The target is a type II toxin-antitoxin system toxin of the RelE/ParE family, from Actinomycetes. Its binding site combines strands and loops with a few helical residues.

Target sequence: MALFTIEVEPEVRDWLRTLPPREFGVVDVHVGNLAEQSHLLRMPLARPLREGVQELRFTLPPRQVRITYYFAGDTRIVLLTTFCKTRQNERDQVNRAIEVKRICEQSHQPAAHDFSRKG

The starting design, a 93-residue minibinder: SDEEIEDAVIFFQNVIEARLKGRGIPIKKKNMDEFKSKLRKLIKEAKRKLSKKKAQEFLLRLLKAVLKIRAPNDKDYLDAVLASAEAIIKELQ

A model of the two together, with the target as the first chain:
């Protein structure tokens, strides 16, 4: 059973819609593992970044995908931003995720959470 | 390693802060700082006394306890989490 409910910000939702079914299936596995925190059984884990933002890491070959997220209270995880890792973009991407989190917290609205394809 | 221990401490800090914020419970910095110091020691103890598999089980059981604990203020909540951590280590030894 999942420990956390997954919600997605529009950036991540829109990105998910661009994925072919095979790639969406890979993302769905990783997001499901995050919701169950099963990664705690295989340390080390996704690393905390700054100001409560954390990062989920996996590959959609040839891309090294990153999805940033935070714990939003009452067993919710909100997926904030997504990007492909390069040598030069980490600090800017962390800053961007923090800003999205700040806006999310101010709105007090649940993010859209339809990340599943039925089936 | 010390880096893994600190990552775990920050992980629990993030979950706890989100949970208490969602319930409208303010967290005093002093209380959180004391909690992190004590939790770090307990995680070190778990890694020393338990197999790798059992140390991972400890972390997961502690997370489940964190998600179930209710308390009227930050101090009582954090103390309950620490008590749960101690009990889980003892059970898994």
């Amino acid at each position: 059973m999942a420990l956390f409910t997954i919600e997605v910000e529009p950036e991540v939702r829109d990105w998910l819609r661009t994925l072919p079914p095979r790639e969406f299936g890979v993302v769905d596995v990783h997001v499901g593992n995050l919701a169950e925190q099963s990664h705690l059984l295989r340390m080390p884990l996704a690393r905390p970044l700054r100001e409560g933002v954390q990062e989920l890491r996996f590959t959609l070959p040839p891309r090294q995908v990153r999805i940033t997220y935070y714990f939003a209270g009452d067993t919710r995880i909100v997926l904030l931003t997504t990007f492909c890792k390069t040598r030069q973009n980490e600090r800017d991407q962390v800053n961007r995720a923090i800003e999205v989190k700040r806006i999310c917290e101010q709105s007090h609205q649940p993010a859209a959470h339809d990340f599943s394809r039925k089936g | 390693s010390d880096e893994e221990i600190e990552d775990a401490v920050i992980f629990f800090q993030n979950v706890i802060e989100a949970r208490l914020k969602g319930r409208g419970i303010p967290i005093k910095k002093k209380n959180m700082d004391e909690f992190k110091s004590k939790l770090r020691k307990l995680i070190k103890e778990a890694k020393r006394k338990l197999s790798k598999k059992k140390a991972q089980e400890f972390l997961l059981r502690l997370l489940k306890a964190v998600l179930k604990i209710r308390a009227p203020n930050d101090k009582d909540y954090l103390d309950a989490v620490l008590a749960s951590a101690e009990a889980i280590i003892k059970e898994l030894q």

Every structure and binding effect described here was predicted by computation rather than measured.

At the start, the binder's helix 1 laid Ile10 against target Pro48, and Phe11, Val15 and Ala18 against target Phe71. Salt bridges joined binder Glu3 and Asp7 to target Arg47, and binder Lys21 to target Glu105. Helix 3 met the target's loops: binder Gln56 lay against target Leu41, while binder Leu63 and Leu67 together covered target Leu3, Phe4, Gln37 and Leu40. Each step mutated the running best, initially this design, and was compared with it.

## Step 1: L63F+L67Y

With L63F+L67Y, computed binding went down. Both helix 3 leucines had rested on the largely hydrophobic patch around target Phe4, and the variant could not be placed reliably on the target. The aromatic rings may have been too bulky for that patch, though neither was tested alone. The starting design remained the running best.

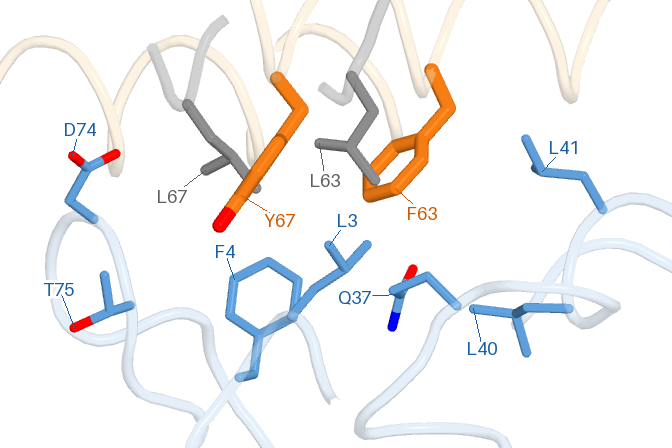
L63F+L67Y, with old side chains in gray, new ones in orange, and target residues including Leu3, Phe4, Gln37 and Leu40 in blue. These views use one predicted model apiece and draw its polar contacts as dashes; the text goes by what most predictions agree on, which may be fewer bonds.

## Step 2: V15I+L67H

V15I+L67H ranked about level with the running best and was not kept. Binder Ile15 retained target Phe71 and also reached Phe4, whereas binder His67 only grazed target Leu3, giving up the leucine's packing. Binder Asn14 and Arg19 gained contacts with target Phe71 and Asp74, respectively. Gains along helix 1 may have offset the loss on helix 3.

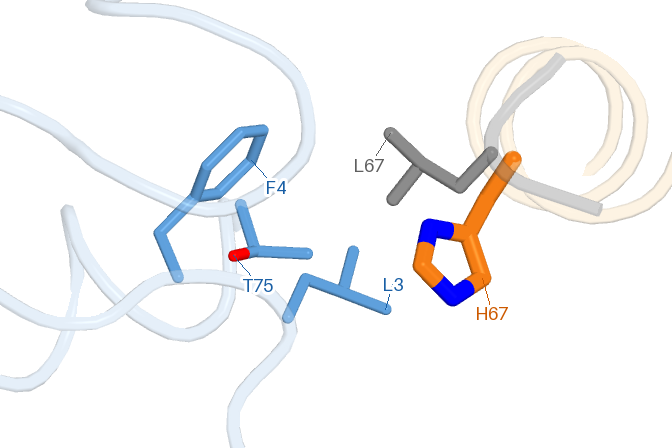
L67H beside target Leu3, Phe4 and Thr75.

## Step 3: I10Y+K21N

The I10Y+K21N variant was expected to be a weaker binder and was set aside. It put a large ring where binder Ile10 had met target Pro48, and removed the positive charge that paired with target Glu105. Either change could have hurt, and no dependable model of the complex emerged to separate them.

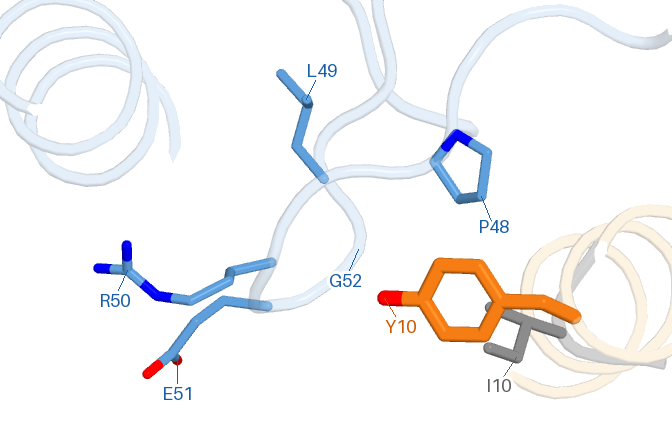
I10Y with the target segment from Pro48 to Gly52.

## Step 4: R19Y+L63F

R19Y+L63F sent computed binding far down and was discarded. Binder Arg19 had only brushed target Gly73 and Thr75, while binder Leu63 had been seated against target Phe4, Gln37 and Leu40. The new contacts were uncertain. A second decline involving Phe63 suggested a poor fit for the ring, but the tyrosine could also have contributed.

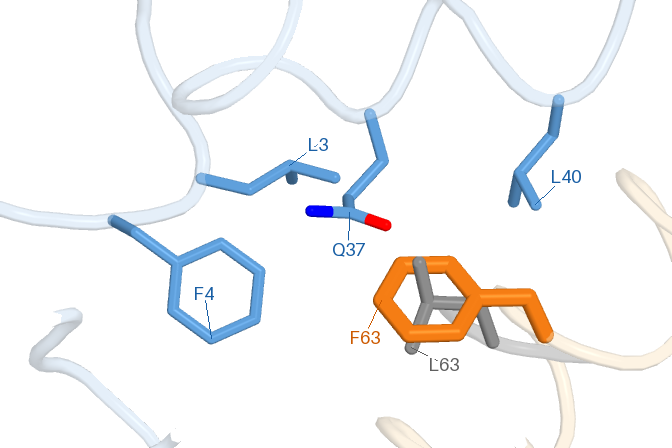
L63F among target Leu3, Phe4, Gln37 and Leu40.

## Step 5: N14F+A18F

N14F+A18F ranked far lower, leaving the running best unchanged. On helix 1, Ala18 had sat against target Phe71, and binder Asn14 had lightly touched target Pro48, Gly52, Gln54 and Phe71. The variant had no convincing placement. Where an alanine already reaches the target there is often little spare room, so the rings plausibly crowded the interface.

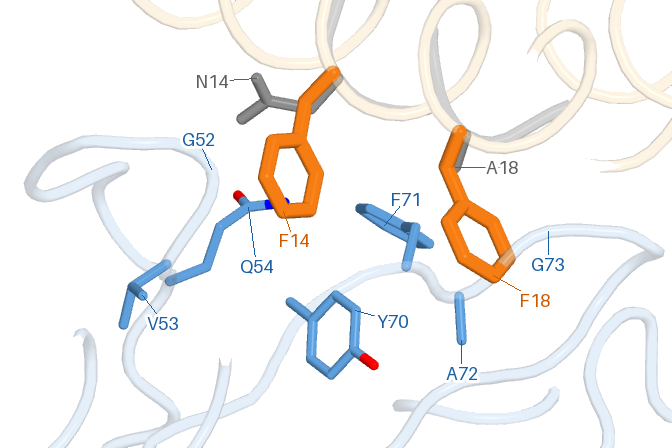
N14F+A18F laid onto the earlier design's pose, near target Gly52, Gln54, Phe71 and Ala72.

## Step 6: A8L+F11M

With A8L+F11M, computed binding went far up, and this became the running best. Binder Ala8 had made no lasting contact, and its replacement just reached target Leu40. Binder Phe11 had spanned target Gln37, Leu40 and Phe71, of which the methionine kept only Phe71. Nearby, binder Asn14 settled against target Phe71, while binder Leu63 lost target Leu40.

A flexible methionine may have let helix 1 sit more comfortably than a rigid ring did, and the leucine may have added hydrophobic cover. The contacts alone did not explain so large a gain, and neither mutation could be credited separately.

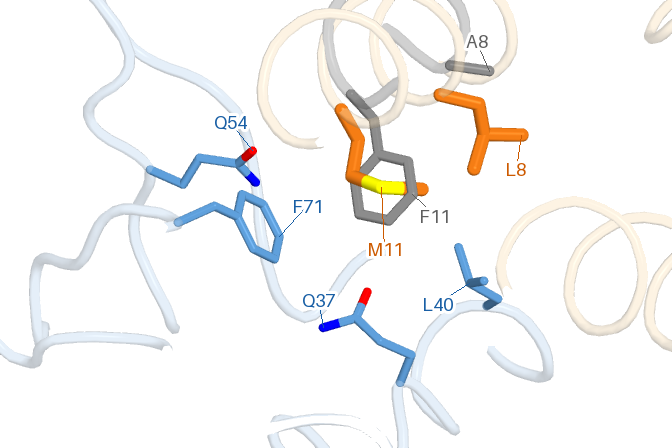
A8L+F11M with target Gln37, Leu40, Gln54 and Phe71.

## Step 7: A18V+L63A

A18V+L63A was expected to be a much weaker binder and was dropped. Binder Ala18, against target Phe71, became a branched residue less suited to a helix, while binder Leu63 lost most of the side chain that had reached target Leu3 and Gln37. Crowding at one position and a gap at the other were plausible, but there was no trustworthy structure to check.

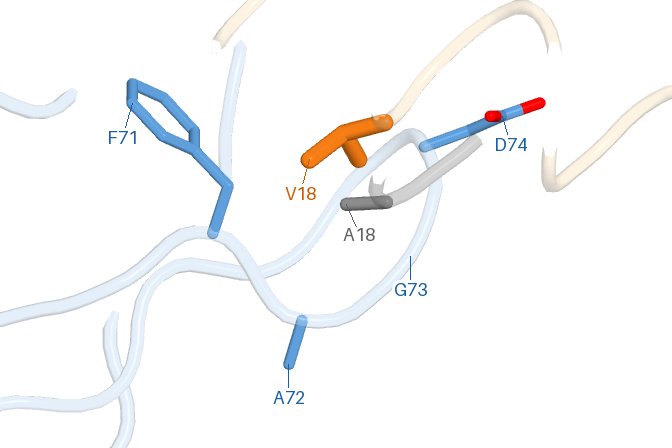
A18V beside target Phe71, Ala72, Gly73 and Asp74.

## Step 8: G22S+K52Q

G22S+K52Q ranked higher and was carried forward with A8L+F11M. Neither original residue had touched the target consistently. On helix 1, Ser22 now lay against target Gly73 and hydrogen-bonded to Asp74, whereas Gln52 on helix 3 merely grazed target Leu41. Target Asp74 also gained a backbone hydrogen bond from binder Arg19 and a salt bridge with binder Arg23. This polar network around an acidic loop seemed the likelier source of the gain, although the serine was not tested alone.

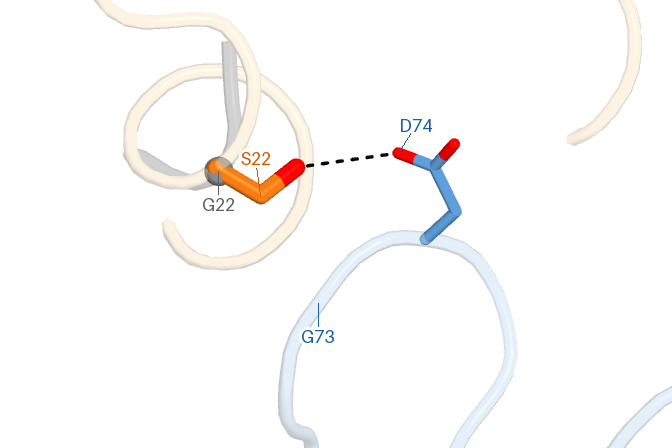
G22S next to target Gly73 and Asp74.

## Step 9: R19M+Q52P

Computed binding went down with R19M+Q52P, so neither mutation was kept. Binder Arg19 had leaned on target Asp74 and hydrogen-bonded to its backbone. Methionine, whose side chain cannot donate that bond, only skimmed target Gly73, and binder Ser22 lost its packing there. Binder Pro52 kept the faint touch on target Leu41, but proline may have carried its own cost in helix 3.

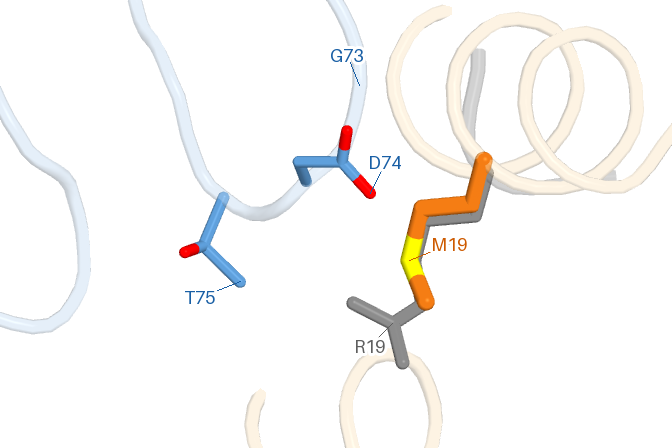
R19M near target Gly73, Asp74 and Thr75.

## Step 10: E4G+S22T

E4G+S22T left computed binding about the same, and the running best stood. Binder Glu4 had only brushed target Leu41 and Met43, so glycine gave up little. Binder Thr22 stayed against target Gly73 without the serine's hydrogen bond to Asp74, suggesting that this particular bond was dispensable.

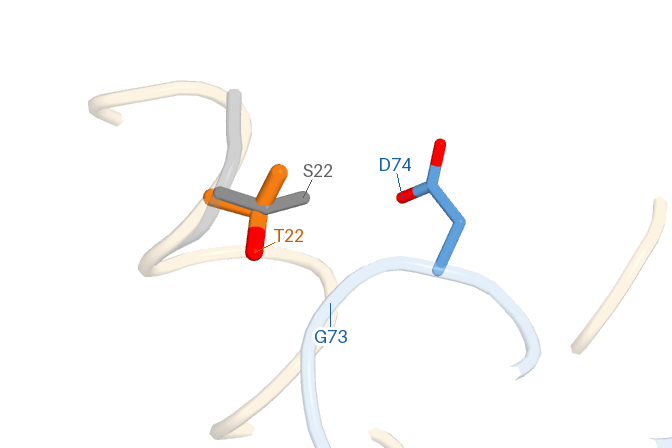
S22T beside target Gly73 and Asp74.

## Step 11: N14M+L63H

The N14M+L63H variant ranked far lower and was rejected. Binder Asn14 had hydrogen-bonded to target Gln54 and rested on Phe71; methionine instead lay against target Pro48, Gly52 and Gln54 without the bond. Binder His63 retained target Leu3 and Gln37 but lost Phe4, and binder Ala18 lost target Ala72. Removing a polar partner and making a hydrophobic contact more polar may both have hurt, despite a new salt bridge from binder Arg19 to target Asp74.

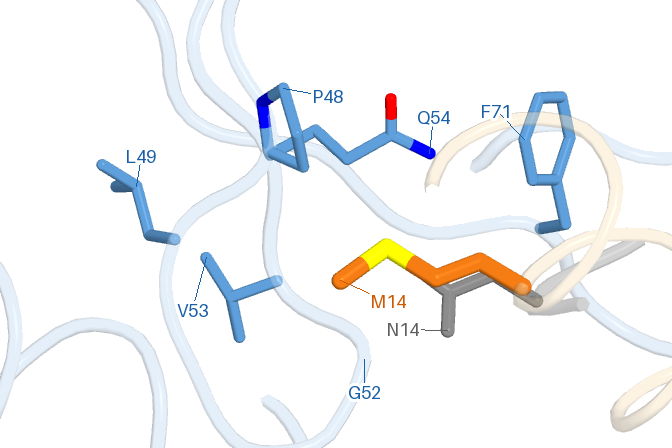
N14M among target Pro48, Gly52, Gln54 and Phe71.

## Step 12: E4Y+R19K

E4Y+R19K was expected to bind about as well as the running best and was not adopted. Binder Tyr4 made firmer contact with target Met43 than the glutamate had. Binder Lys19 replaced the arginine's contacts with a salt bridge to target Asp74 and a backbone-to-backbone hydrogen bond with Gly73. Helix 3 lost contacts with target Ser38 and Phe4. Set beside the methionine of step 9, this suggested that either positive side chain suited position 19.

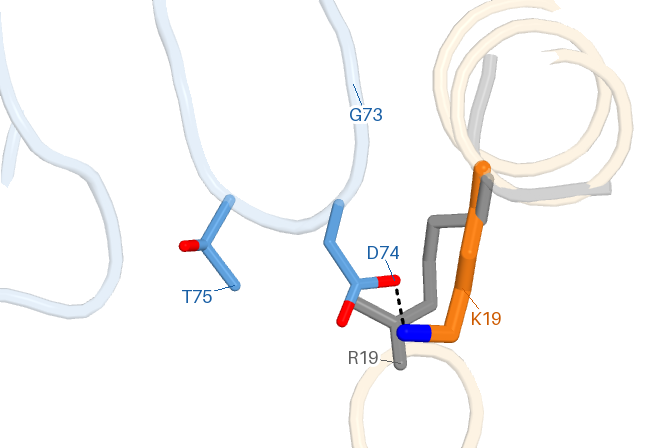
R19K with target Gly73, Asp74 and Thr75.

## Step 13: V15M+A18E

V15M+A18E ranked lower and was left behind. Binder Met15 kept the valine's partners, target Phe4 and Phe71. Binder Glu18 still touched target Phe71 and hydrogen-bonded to the Gly73 backbone, but it lost Ala72 and brought a negative charge near target Glu105. Repulsion may have contributed, along with the loss of hydrogen bonds from binder Asn14 to target Gln54 and from binder Gln56 to target Ser38.

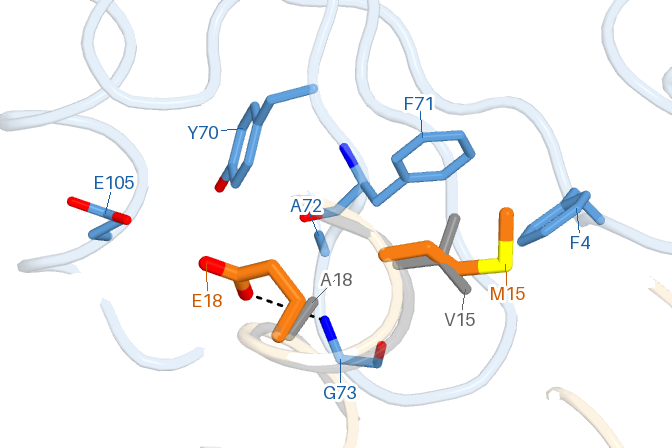
V15M+A18E near target Phe4, Phe71, Gly73 and Glu105.

## Step 14: D7I+R23N

After D7I+R23N, computed binding went far down, and the pair was discarded. Binder Ile7 rested on target Pro48, as the aspartate had. The shorter, neutral Asn23 of the binder lost the salt bridge to target Asp74, and binder Arg19 let go of that residue too. A loosened hold on the acidic loop was a reasonable explanation, though removing the charge at binder position 7, near target Arg47, could also have mattered.

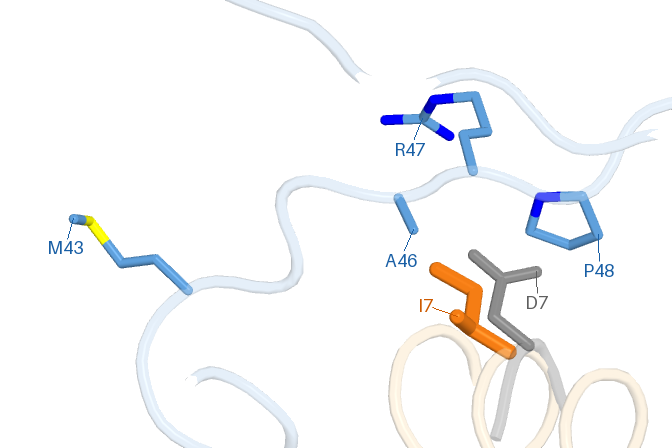
D7I beside target Met43, Ala46, Arg47 and Pro48.

## Step 15: M11V+Q56F

M11V+Q56F was expected to be a weaker binder and was not retained. Binder Val11 kept target Phe71 and added Pro48. Binder Phe56 lay against target Ser38 and Leu41 but could not supply the glutamine's hydrogen bond to the Ser38 backbone. Binder Leu59 and Leu63 also lost target Leu40 and Phe4, respectively, so poorer seating of helix 3 may have outweighed the new packing.

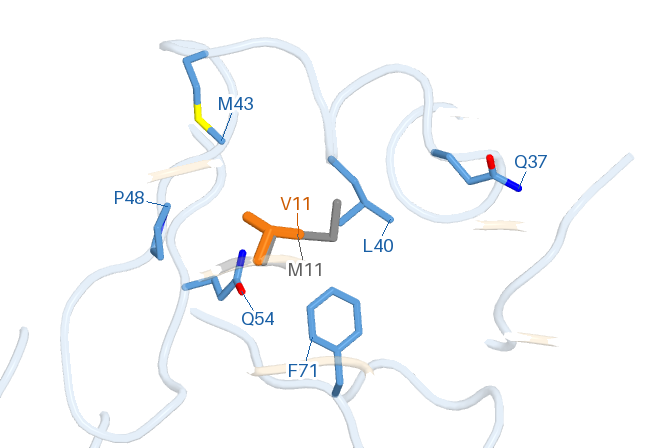
M11V among target Leu40, Pro48, Gln54 and Phe71.

## Step 16: L8K+A18N

L8K+A18N ranked far lower and was set aside. In the running best, binder Leu8 by now rested on target Leu40 and Met43; lysine exchanged that packing for a hydrogen bond to the Leu40 backbone. Binder Asn18 kept target Phe71 and bonded to its backbone, but lost Ala72. Polar groups must shed water to enter an interface, and the new bonds probably did not repay that cost and the lost packing.

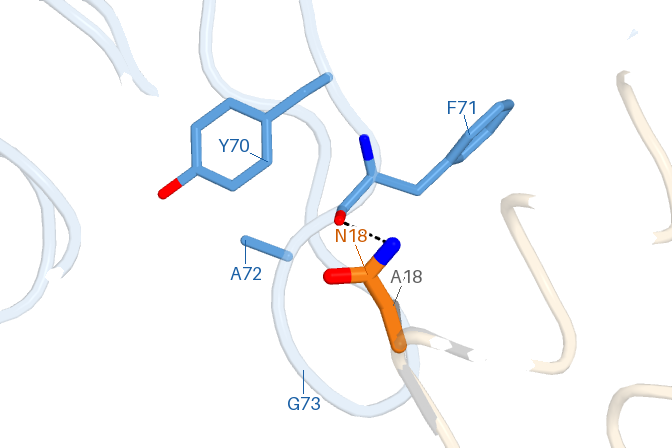
A18N with target Tyr70, Phe71, Ala72 and Gly73.

## Step 17: Q56N+L59V

Computed binding went down with Q56N+L59V, and the running best held. Both mutations shortened helix 3 side chains. Binder Asn56 hydrogen-bonded to the backbone of target Leu41 instead of Ser38, and binder Val59 kept target Leu40 but lost Leu41. Although binder Leu60 picked up target Leu41, binder Leu63 lost target Leu3 and Phe4, hinting that the shorter residues had shifted the helix.

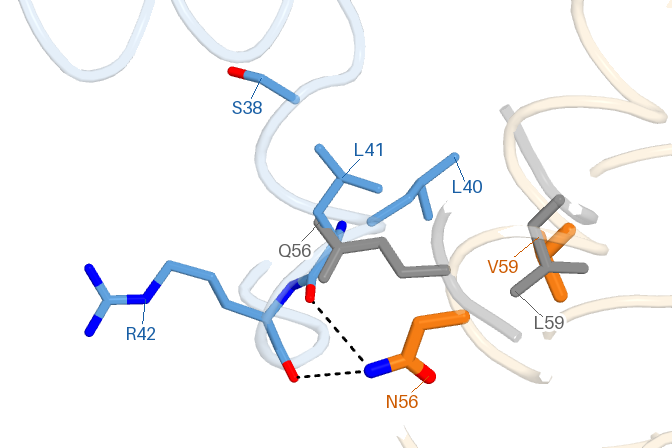
Q56N+L59V near target Ser38, Leu40, Leu41 and Arg42.

## Step 18: L8F+S22H

L8F+S22H ranked about the same and was not taken forward. Binder Phe8 made no lasting contact where leucine had met target Leu40 and Met43. Binder His22 lay against target Gly73 and Asp74 without the serine's hydrogen bond, and binder Gln56 and Leu59 also lost contacts. The structure did not explain why these losses cost so little.

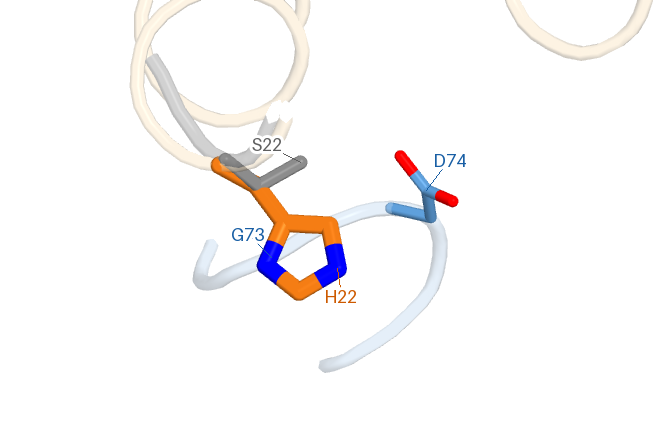
S22H next to target Gly73 and Asp74.

## The overall best and what the target favors

The overall best came from step 8 and carried A8L+F11M+G22S+K52Q. It ranked far higher than the starting design, and its interface was predicted with confidence.

Its sequence: SDEEIEDLVIMFQNVIEARLKSRGIPIKKKNMDEFKSKLRKLIKEAKRKLSQKKAQEFLLRLLKAVLKIRAPNDKDYLDAVLASAEAIIKELQ

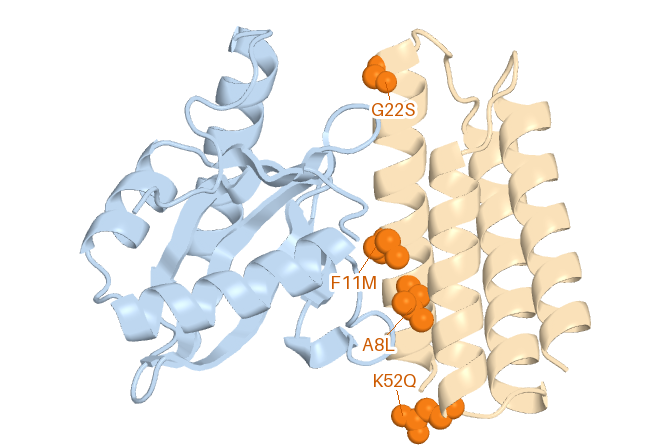
The whole final complex, with the target in pale blue, the binder in pale orange and the side chains changed by A8L+F11M+G22S+K52Q as orange spheres.

Because mutations came in pairs, preferences at single positions remained inferences. On binder helix 1, the predictions favored Leu8 with Met11, and modestly sized side chains around target Phe71: Asn14, which also bonded to target Gln54, valine or isoleucine at 15, and alanine at 18. Binder Asp7 and Ile10 covered target Pro48. Toward the end of that helix, they favored positive residues at 19 and 23 for target Asp74, lysine at 21 for target Glu105, and serine at 22, with threonine or histidine tolerated.

On binder helix 3, the predictions favored Gln56 to reach the target's loop backbone and leucines at 59, 63 and 67 for the patch formed by target Leu3, Phe4, Leu40 and Leu41. They argued against enlarging binder Ala18, making Asn14 hydrophobic, replacing Leu63 with a ring or an alanine, removing the positive charges facing the target's acids, or trading hydrophobic packing for new hydrogen bonds.